Mutations in a minibinder against bacterial FabZ

The target was the bacterial 3-hydroxyacyl-ACP dehydratase FabZ: MDSFSLDCRELQAYQPNRYPFLMIDHVDEVAPGQFARGYKNLTLNEWYFPVHFPDGPNMPGALQLEALAQMLTVAITTLPGLKGKVTHALQHTVRFRREVVPGEKFEILAEVLSWKRGICKGKGTATVNGEIACEADMMITIPEILEQYLPRAKG

The starting design was a 77-residue minibinder: HVEREFSDDRFDVGEFEAIVAQGGNPYRLRIKEKDGEITVEIVPDWFYEALEIIAEKNGVELDDNPFELLEKYLEEN

In silico complex, binder last:
Amino acid sequence: MDSFSLDCRELQAYQPNRYPFLMIDHVDEVAPGQFARGYKNLTLNEWYFPVHFPDGPNMPGALQLEALAQMLTVAITTLPGLKGKVTHALQHTVRFRREVVPGEKFEILAEVLSWKRGICKGKGTATVNGEIACEADMMITIPEILEQYLPRAKG
Amino acid sequence: HVEREFSDDRFDVGEFEAIVAQGGNPYRLRIKEKDGEITVEIVPDWFYEALEIIAEKNGVELDDNPFELLEKYLEEN
Repeated sequence: MDSFSLDCRELQAYQPNRYPFLMIDHVDEVAPGQFARGYKNLTLNEWYFPVHFPDGPNMPGALQLEALAQMLTVAITTLPGLKGKVTHALQHTVRFRREVVPGEKFEILAEVLSWKRGICKGKGTATVNGEIACEADMMITIPEILEQYLPRAKG
Repeated sequence: HVEREFSDDRFDVGEFEAIVAQGGNPYRLRIKEKDGEITVEIVPDWFYEALEIIAEKNGVELDDNPFELLEKYLEEN
């Protein structure tokens, strides 16, 4: 499939996260089922900077990881028949390498390693000014697909 | 959901497990830190129930990496 871009308004048709939990401002390029890359601009107005922390604002690591997972979701939910599907985290392993602060552009790359029977395995990398801020191995699922392949204890 | 915020300051929580109910769909939350890497699992109980059935069918116990067992099951079925 051909690659394309999504502005923040278009992005909302492909995945259900919304302000204040949507951690992507723009998808620069998505190749469905292969990768997505884009960014989140961080301003002092982000809801978490006043409280995390007042004397040293920085982007919470949990939200950095969430941004990676959301970009991986975009790489999947742009596939035919998957538009707007909910994804659920199963297991992520993440390493944080530098602080991310107000005024920085949080650039995100998510790469699909496999997509089978409702499970996606992927890699995510976030960079700021060309430096890695965090990187993750991620496993997400579309539950309504995966559960069709699982045995049931009670039905 | 149990919501757990990560920060740039790594927290050394060791291994723990918690169950959080949200809308009748409880989840298992597991956070481990090892050698500067943080592993997070947020897994619904229905998923673990299915894994337990798969483990029993294969004569094994669920361990720290149940996703290898899941992948094998999915390839065979």

The binder's third strand paired with the FabZ strand running from His88 to Phe96, while its second and third helices covered FabZ Leu90, Ile119, Met139 and the C-terminal stretch from Pro143 onward. All structures and binding effects here were computed, not measured. Mutated residues are always the binder's, and the residues they touch are FabZ's. Each design was built on the best one so far, the template.

The first design combined Val43 to Leu with Ile53 to Trp. Val43 grazed Leu90, and Ile53 lay against Pro151, Arg152 and Ala153. All told, the variant was predicted to bind about as well as the template. Leu43 made no lasting contact, and Trp53, for all its bulk, touched only Pro151.

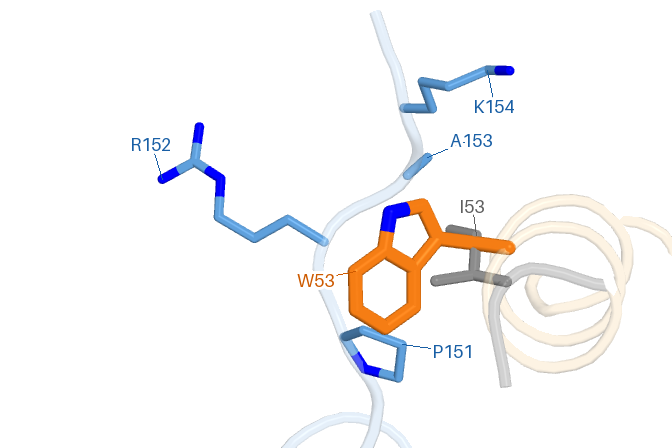
Ile53 to Trp, with the old side chain gray, the new one orange, and FabZ Pro151 through Lys154 blue. These views use one predicted model apiece and draw its polar contacts as dashes; the description keeps to bonds found in a majority of the models.

Next came Arg10 to Leu and Pro44 to Lys. Arg10 had no steady partner, and Pro44 just brushed His88. In silico, the pair lowered affinity. The binder could not be placed reliably, so no contacts explain the loss.

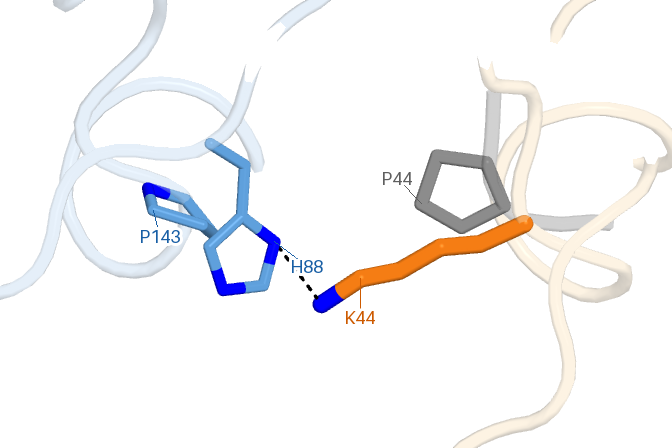
Pro44 to Lys beside FabZ His88 and Pro143.

Asp8 to Ile changed a loop residue with no lasting contact, while Val40 to His changed one whose backbone paired with His92. These mutations weakened predicted affinity. The pose became uncertain, and neither could be singled out as the cause.

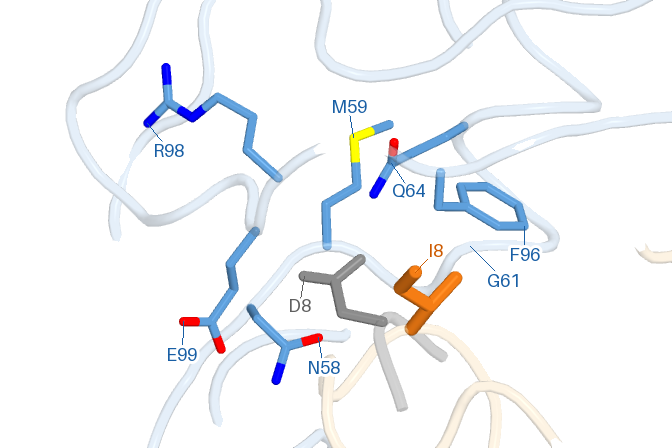
Asp8 to Ile, with FabZ residues including Asn58, Gly61 and Phe96.

Ile38 to Gln was tried with Leu74 to Tyr. Ile38 paired with Val94 and rested on Phe96; Leu74 touched Arg117 and Tyr149. The computed effect on binding was negative. No dependable pose emerged, though a polar amide may suit Phe96 less well than isoleucine does.

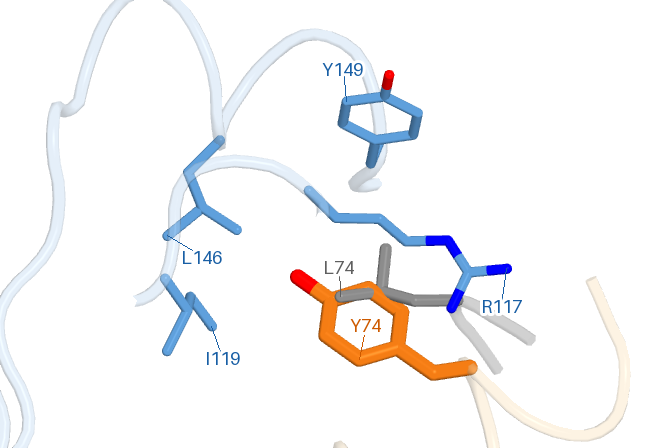
Leu74 to Tyr among FabZ Arg117, Ile119, Leu146 and Tyr149.

Val40 to Ile and Ile53 to Lys revisited the contacts with His92 and the Pro151 stretch. When they were introduced into the template, predicted binding held steady. Ile40 kept the strand pairing, and Lys53 kept the packing while adding a hydrogen bond to the Arg152 backbone, perhaps too exposed to water to count for much.

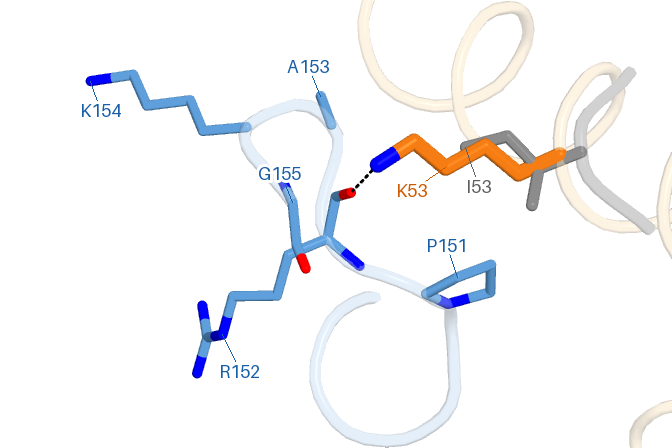
Ile53 to Lys alongside FabZ Pro151 through Gly155.

Glu41 to Arg came with Ile53 to Val. Glu41 had leaned on Gln91 and hydrogen-bonded to it, while Ile53 spanned Pro151 to Ala153. Per the model, binding moved sharply upward, and this became the template. Arg41 engaged Gln91 much as glutamate had, and Val53 kept Pro151 and Ala153 but lost Arg152. The contacts neither explain so large a gain nor assign it to one mutation.

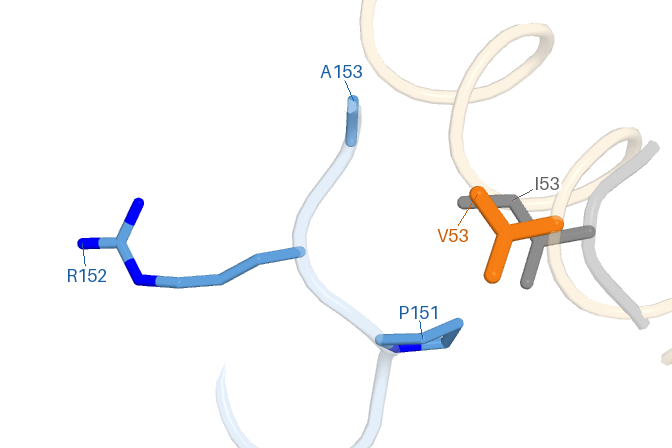
Ile53 to Val beside FabZ Pro151, Arg152 and Ala153.

Glu15 to Leu and Gly23 to Met altered two first-helix residues with no steady partners. All told, this variant was expected to bind more strongly, and both were carried forward. Leu15 settled against Phe21, Pro60, Ala62 and Leu63, Met23 reached His88, and the binder's Arg10 and Phe11 engaged FabZ around Gly61. Covering this largely hydrophobic surface probably helped, though the two contributions were not separated.

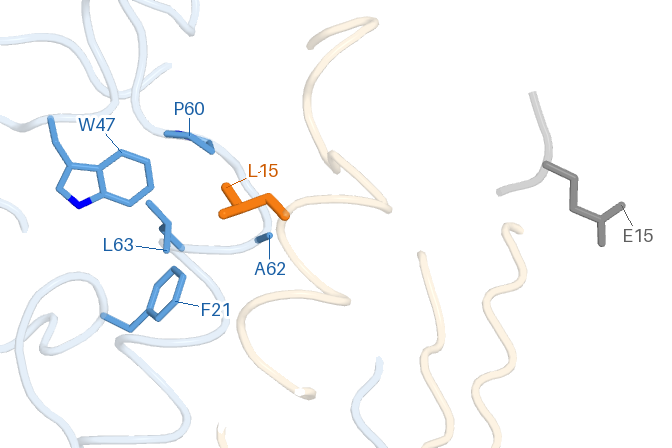
Glu15 to Leu, with the old binder superposed on the new pose, near FabZ Phe21, Trp47, Pro60, Ala62 and Leu63.

Arg10 to Ile was paired with Leu74 to Asp. Arg10 now touched Phe96 and bonded through its backbone to Gly61; Leu74 lay on Arg117 and Ile119. In silico, affinity was essentially unaltered. Both positions kept their backbone hydrogen bonds, and a new salt bridge from Asp74 to Arg117 may have offset the lost packing.

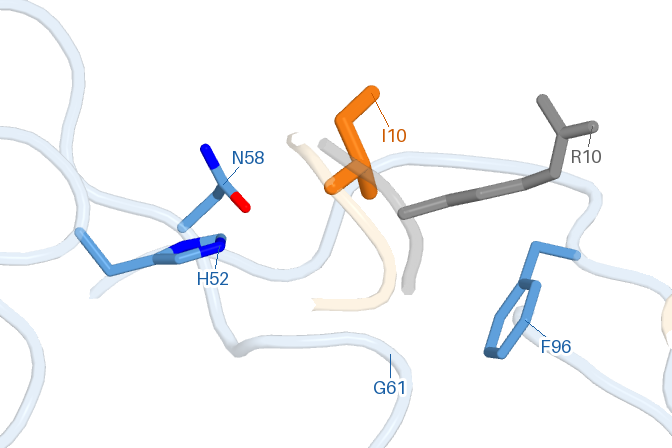
Arg10 to Ile near FabZ His52, Asn58, Gly61 and Phe96.

Asn25 to Glu and Phe47 to Leu followed. Asn25 had no steady contact, whereas Phe47 pressed on Leu90, Leu146 and Leu150. The pair improved predicted affinity and entered the template. Glu25 stayed free and Leu47 only skimmed those leucines, but binder residues 10 to 12 gained contacts with His52 and Ala62. The smaller side chain may have let the binder seat differently, although the added charge could also have mattered.

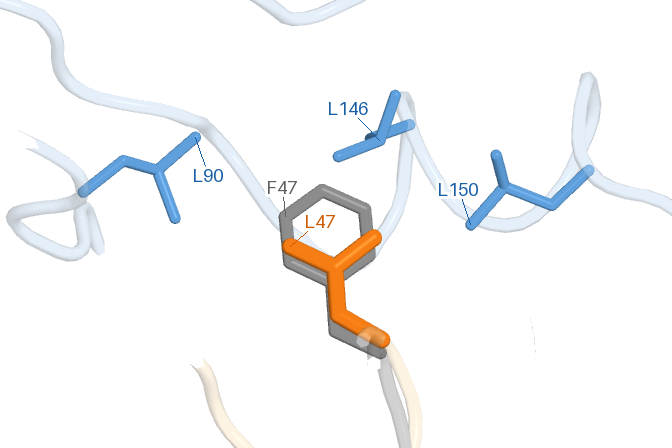
Phe47 to Leu facing FabZ Leu90, Leu146 and Leu150.

Glu37 to Asn was combined with Phe67 to Asp. Glu37 lay on Thr93 and formed a salt bridge with Arg95; Phe67 covered Leu90, Gln91 and Met139. The modelled effect on binding was negative. Asn37 kept only Thorough packing on Thr93, and Asp67 hardly reached FabZ. A short carboxylate is probably a poor cover for that mostly nonpolar patch.

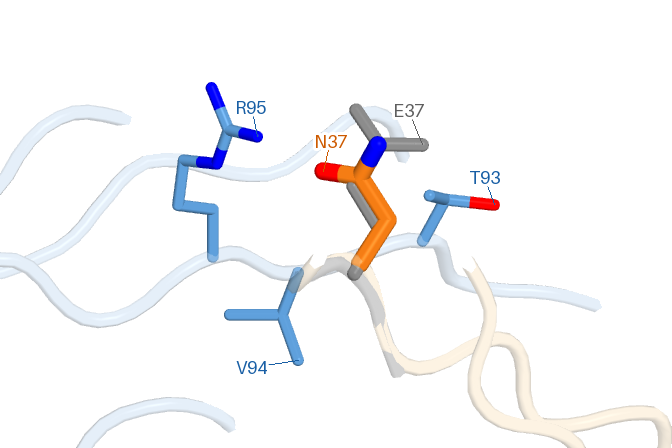
Glu37 to Asn opposite FabZ Thr93, Val94 and Arg95.

Glu37 to Val and Arg41 to Glu changed the partners of Arg95 and Gln91, respectively. With both in the template, computed binding stayed about level. Val37 lost the salt bridge, which therefore looked dispensable, and Glu41 still bonded to Gln91. Arginine at 41 did not seem essential either, unless the mutations offset each other.

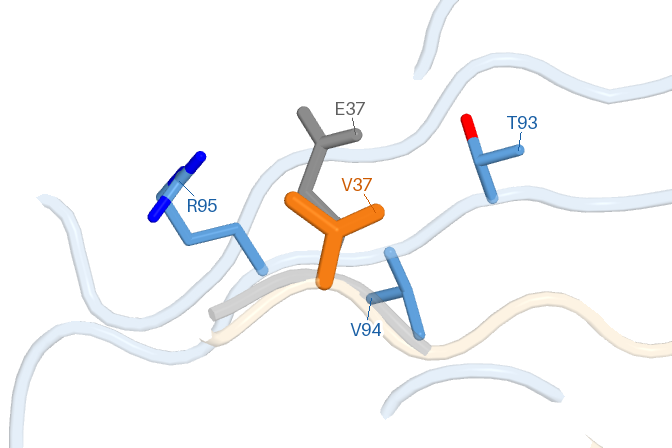
Glu37 to Val opposite FabZ Thr93, Val94 and Arg95.

Ile19 to Met came with Asp35 to Glu. Ile19 touched Phe21, Ala62 and Glu66, while Asp35 grazed Arg95. Per the model, binding moved neither up nor down appreciably. Met19 added Leu63, and Glu35 had no steady partner. The extra reach may have been redundant, since binder Leu15 already covered Leu63.

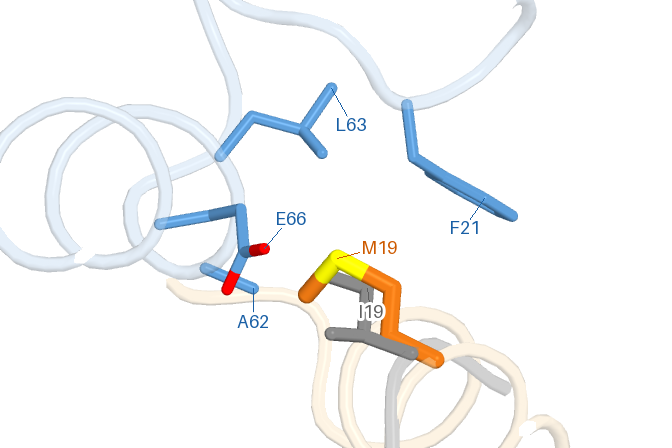
Ile19 to Met among FabZ Phe21, Ala62, Leu63 and Glu66.

Trp46 to Arg and Phe67 to Arg replaced the rings lying on Pro143, Glu147 and Leu150 and on Leu90, Gln91 and Met139. All told, the variant was predicted to bind far more weakly. Arg46 traded its packing for a salt bridge to Glu147, and Arg67 kept Met139 but sat near the like charge of Lys121. Lost nonpolar burial and repulsion probably outweighed the new ion pair.

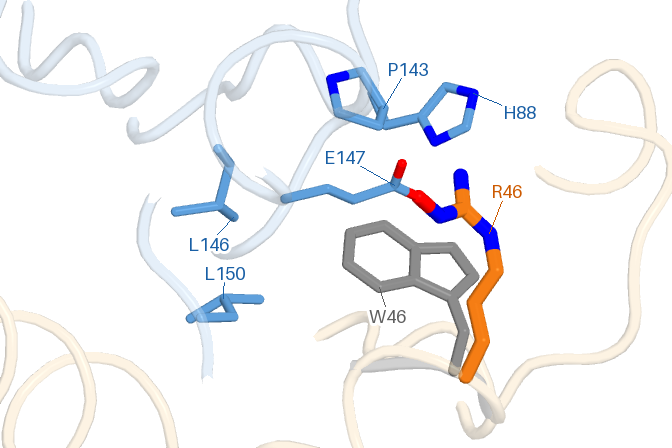
Trp46 to Arg near FabZ His88, Pro143, Leu146, Glu147 and Leu150.

Phe16 to Ala, at a contact with Ala62, was then paired with Phe67 to Arg over the Leu90 patch. In silico, these mutations lowered affinity. Ala16 scarcely reached Ala62, and Arg67 again approached Lys121. As in both earlier designs mutating Phe67, binder residues 10 to 12 lost contacts. The pattern implicates position 67 without isolating it.

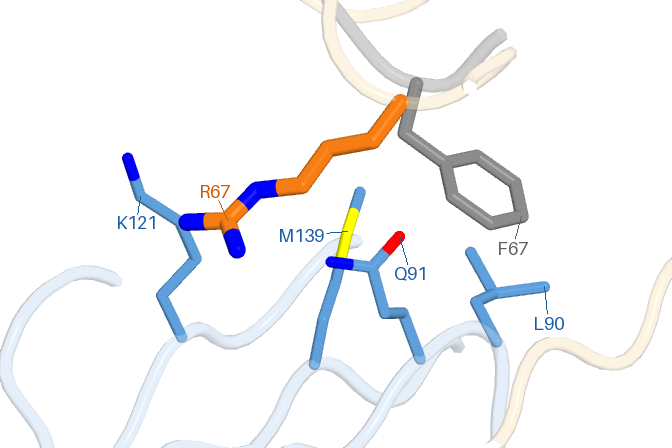
Phe67 to Arg beside FabZ Leu90, Gln91, Lys121 and Met139.

Val40 to Arg accompanied Phe67 to Trp. Val40 both paired with and rested on His92, and Phe67 occupied its usual patch. The combination weakened predicted affinity. Arg40 kept only the backbone pairing, whereas Trp67 retained the packing and added a hydrogen bond to Gln91. Lost packing on His92, or a rearrangement of the binder's loop near FabZ Gly61, may have been responsible.

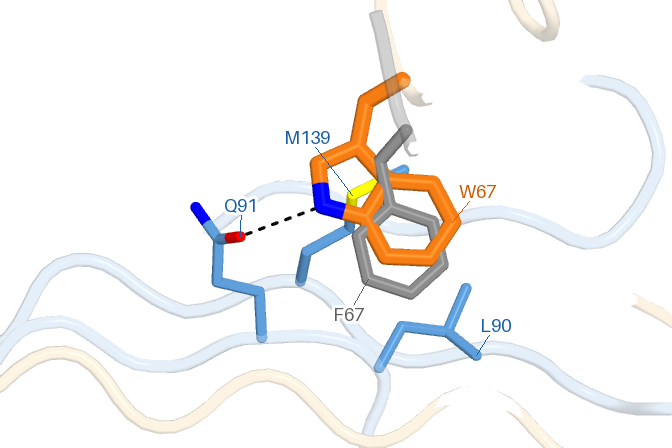
Phe67 to Trp against FabZ Leu90, Gln91 and Met139.

Arg41 to Glu was tried with Leu47 to Ser. Arg41 bonded to Gln91, and Leu47 lightly touched Leu90, Leu146 and Leu150. The computed effect on binding was strongly negative. Glu41 kept its partner, while Ser47 grazed only Leu150. Since Glu41 had been tolerated alongside Val37, the likelier cause was a small polar serine facing a cluster of leucines.

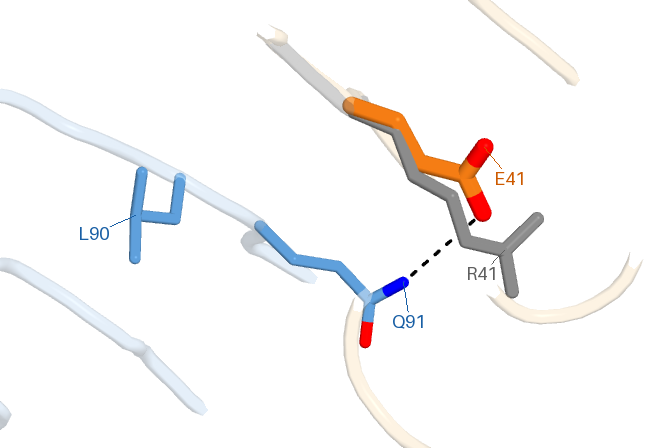
Arg41 to Glu beside FabZ Leu90 and Gln91.

The best design carried Glu15 to Leu, Gly23 to Met, Asn25 to Glu, Glu41 to Arg, Phe47 to Leu and Ile53 to Val. Its interface was modelled with confidence, and it was predicted to bind far better than the start.

Its sequence was: HVEREFSDDRFDVGLFEAIVAQMGEPYRLRIKEKDGEITVRIVPDWLYEALEVIAEKNGVELDDNPFELLEKYLEEN

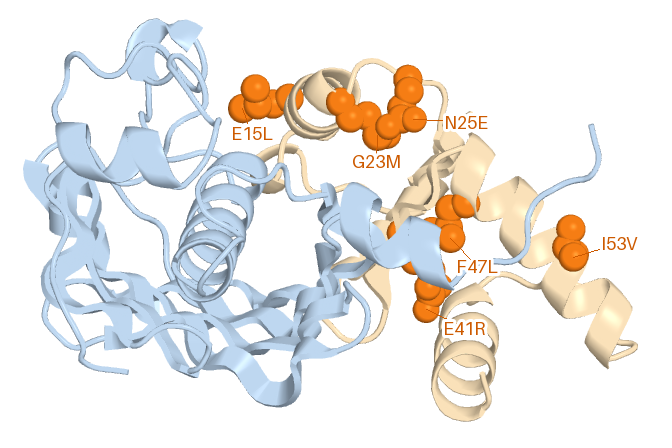
The final complex, with FabZ pale blue, the binder pale orange and side chains that differ from the start as orange spheres.

The predictions favor a binder whose residues 38, 40 and 42 pair through their backbones with FabZ Val94, His92 and Leu90, and carry branched nonpolar side chains. On one flank, they favor leucine at 15 against the Phe21 and Pro60 patch, together with methionine at 23 on His88. On the other, they favor tryptophan at 46, leucine at 47 and phenylalanine at 67 over the surface formed by FabZ Leu90, Met139, Pro143 and Leu150. Arginine at 41 and valine at 53 were favored jointly, for unclear reasons.

Extra bulk at 53 and new polar bonds near the binder's edge brought no evident predicted benefit. Allowing that every mutation was tested with a partner, the things to avoid are charge at 46 or 67, especially positive charge near FabZ Lys121, serine at 47, and polar or charged side chains at 38 and 40.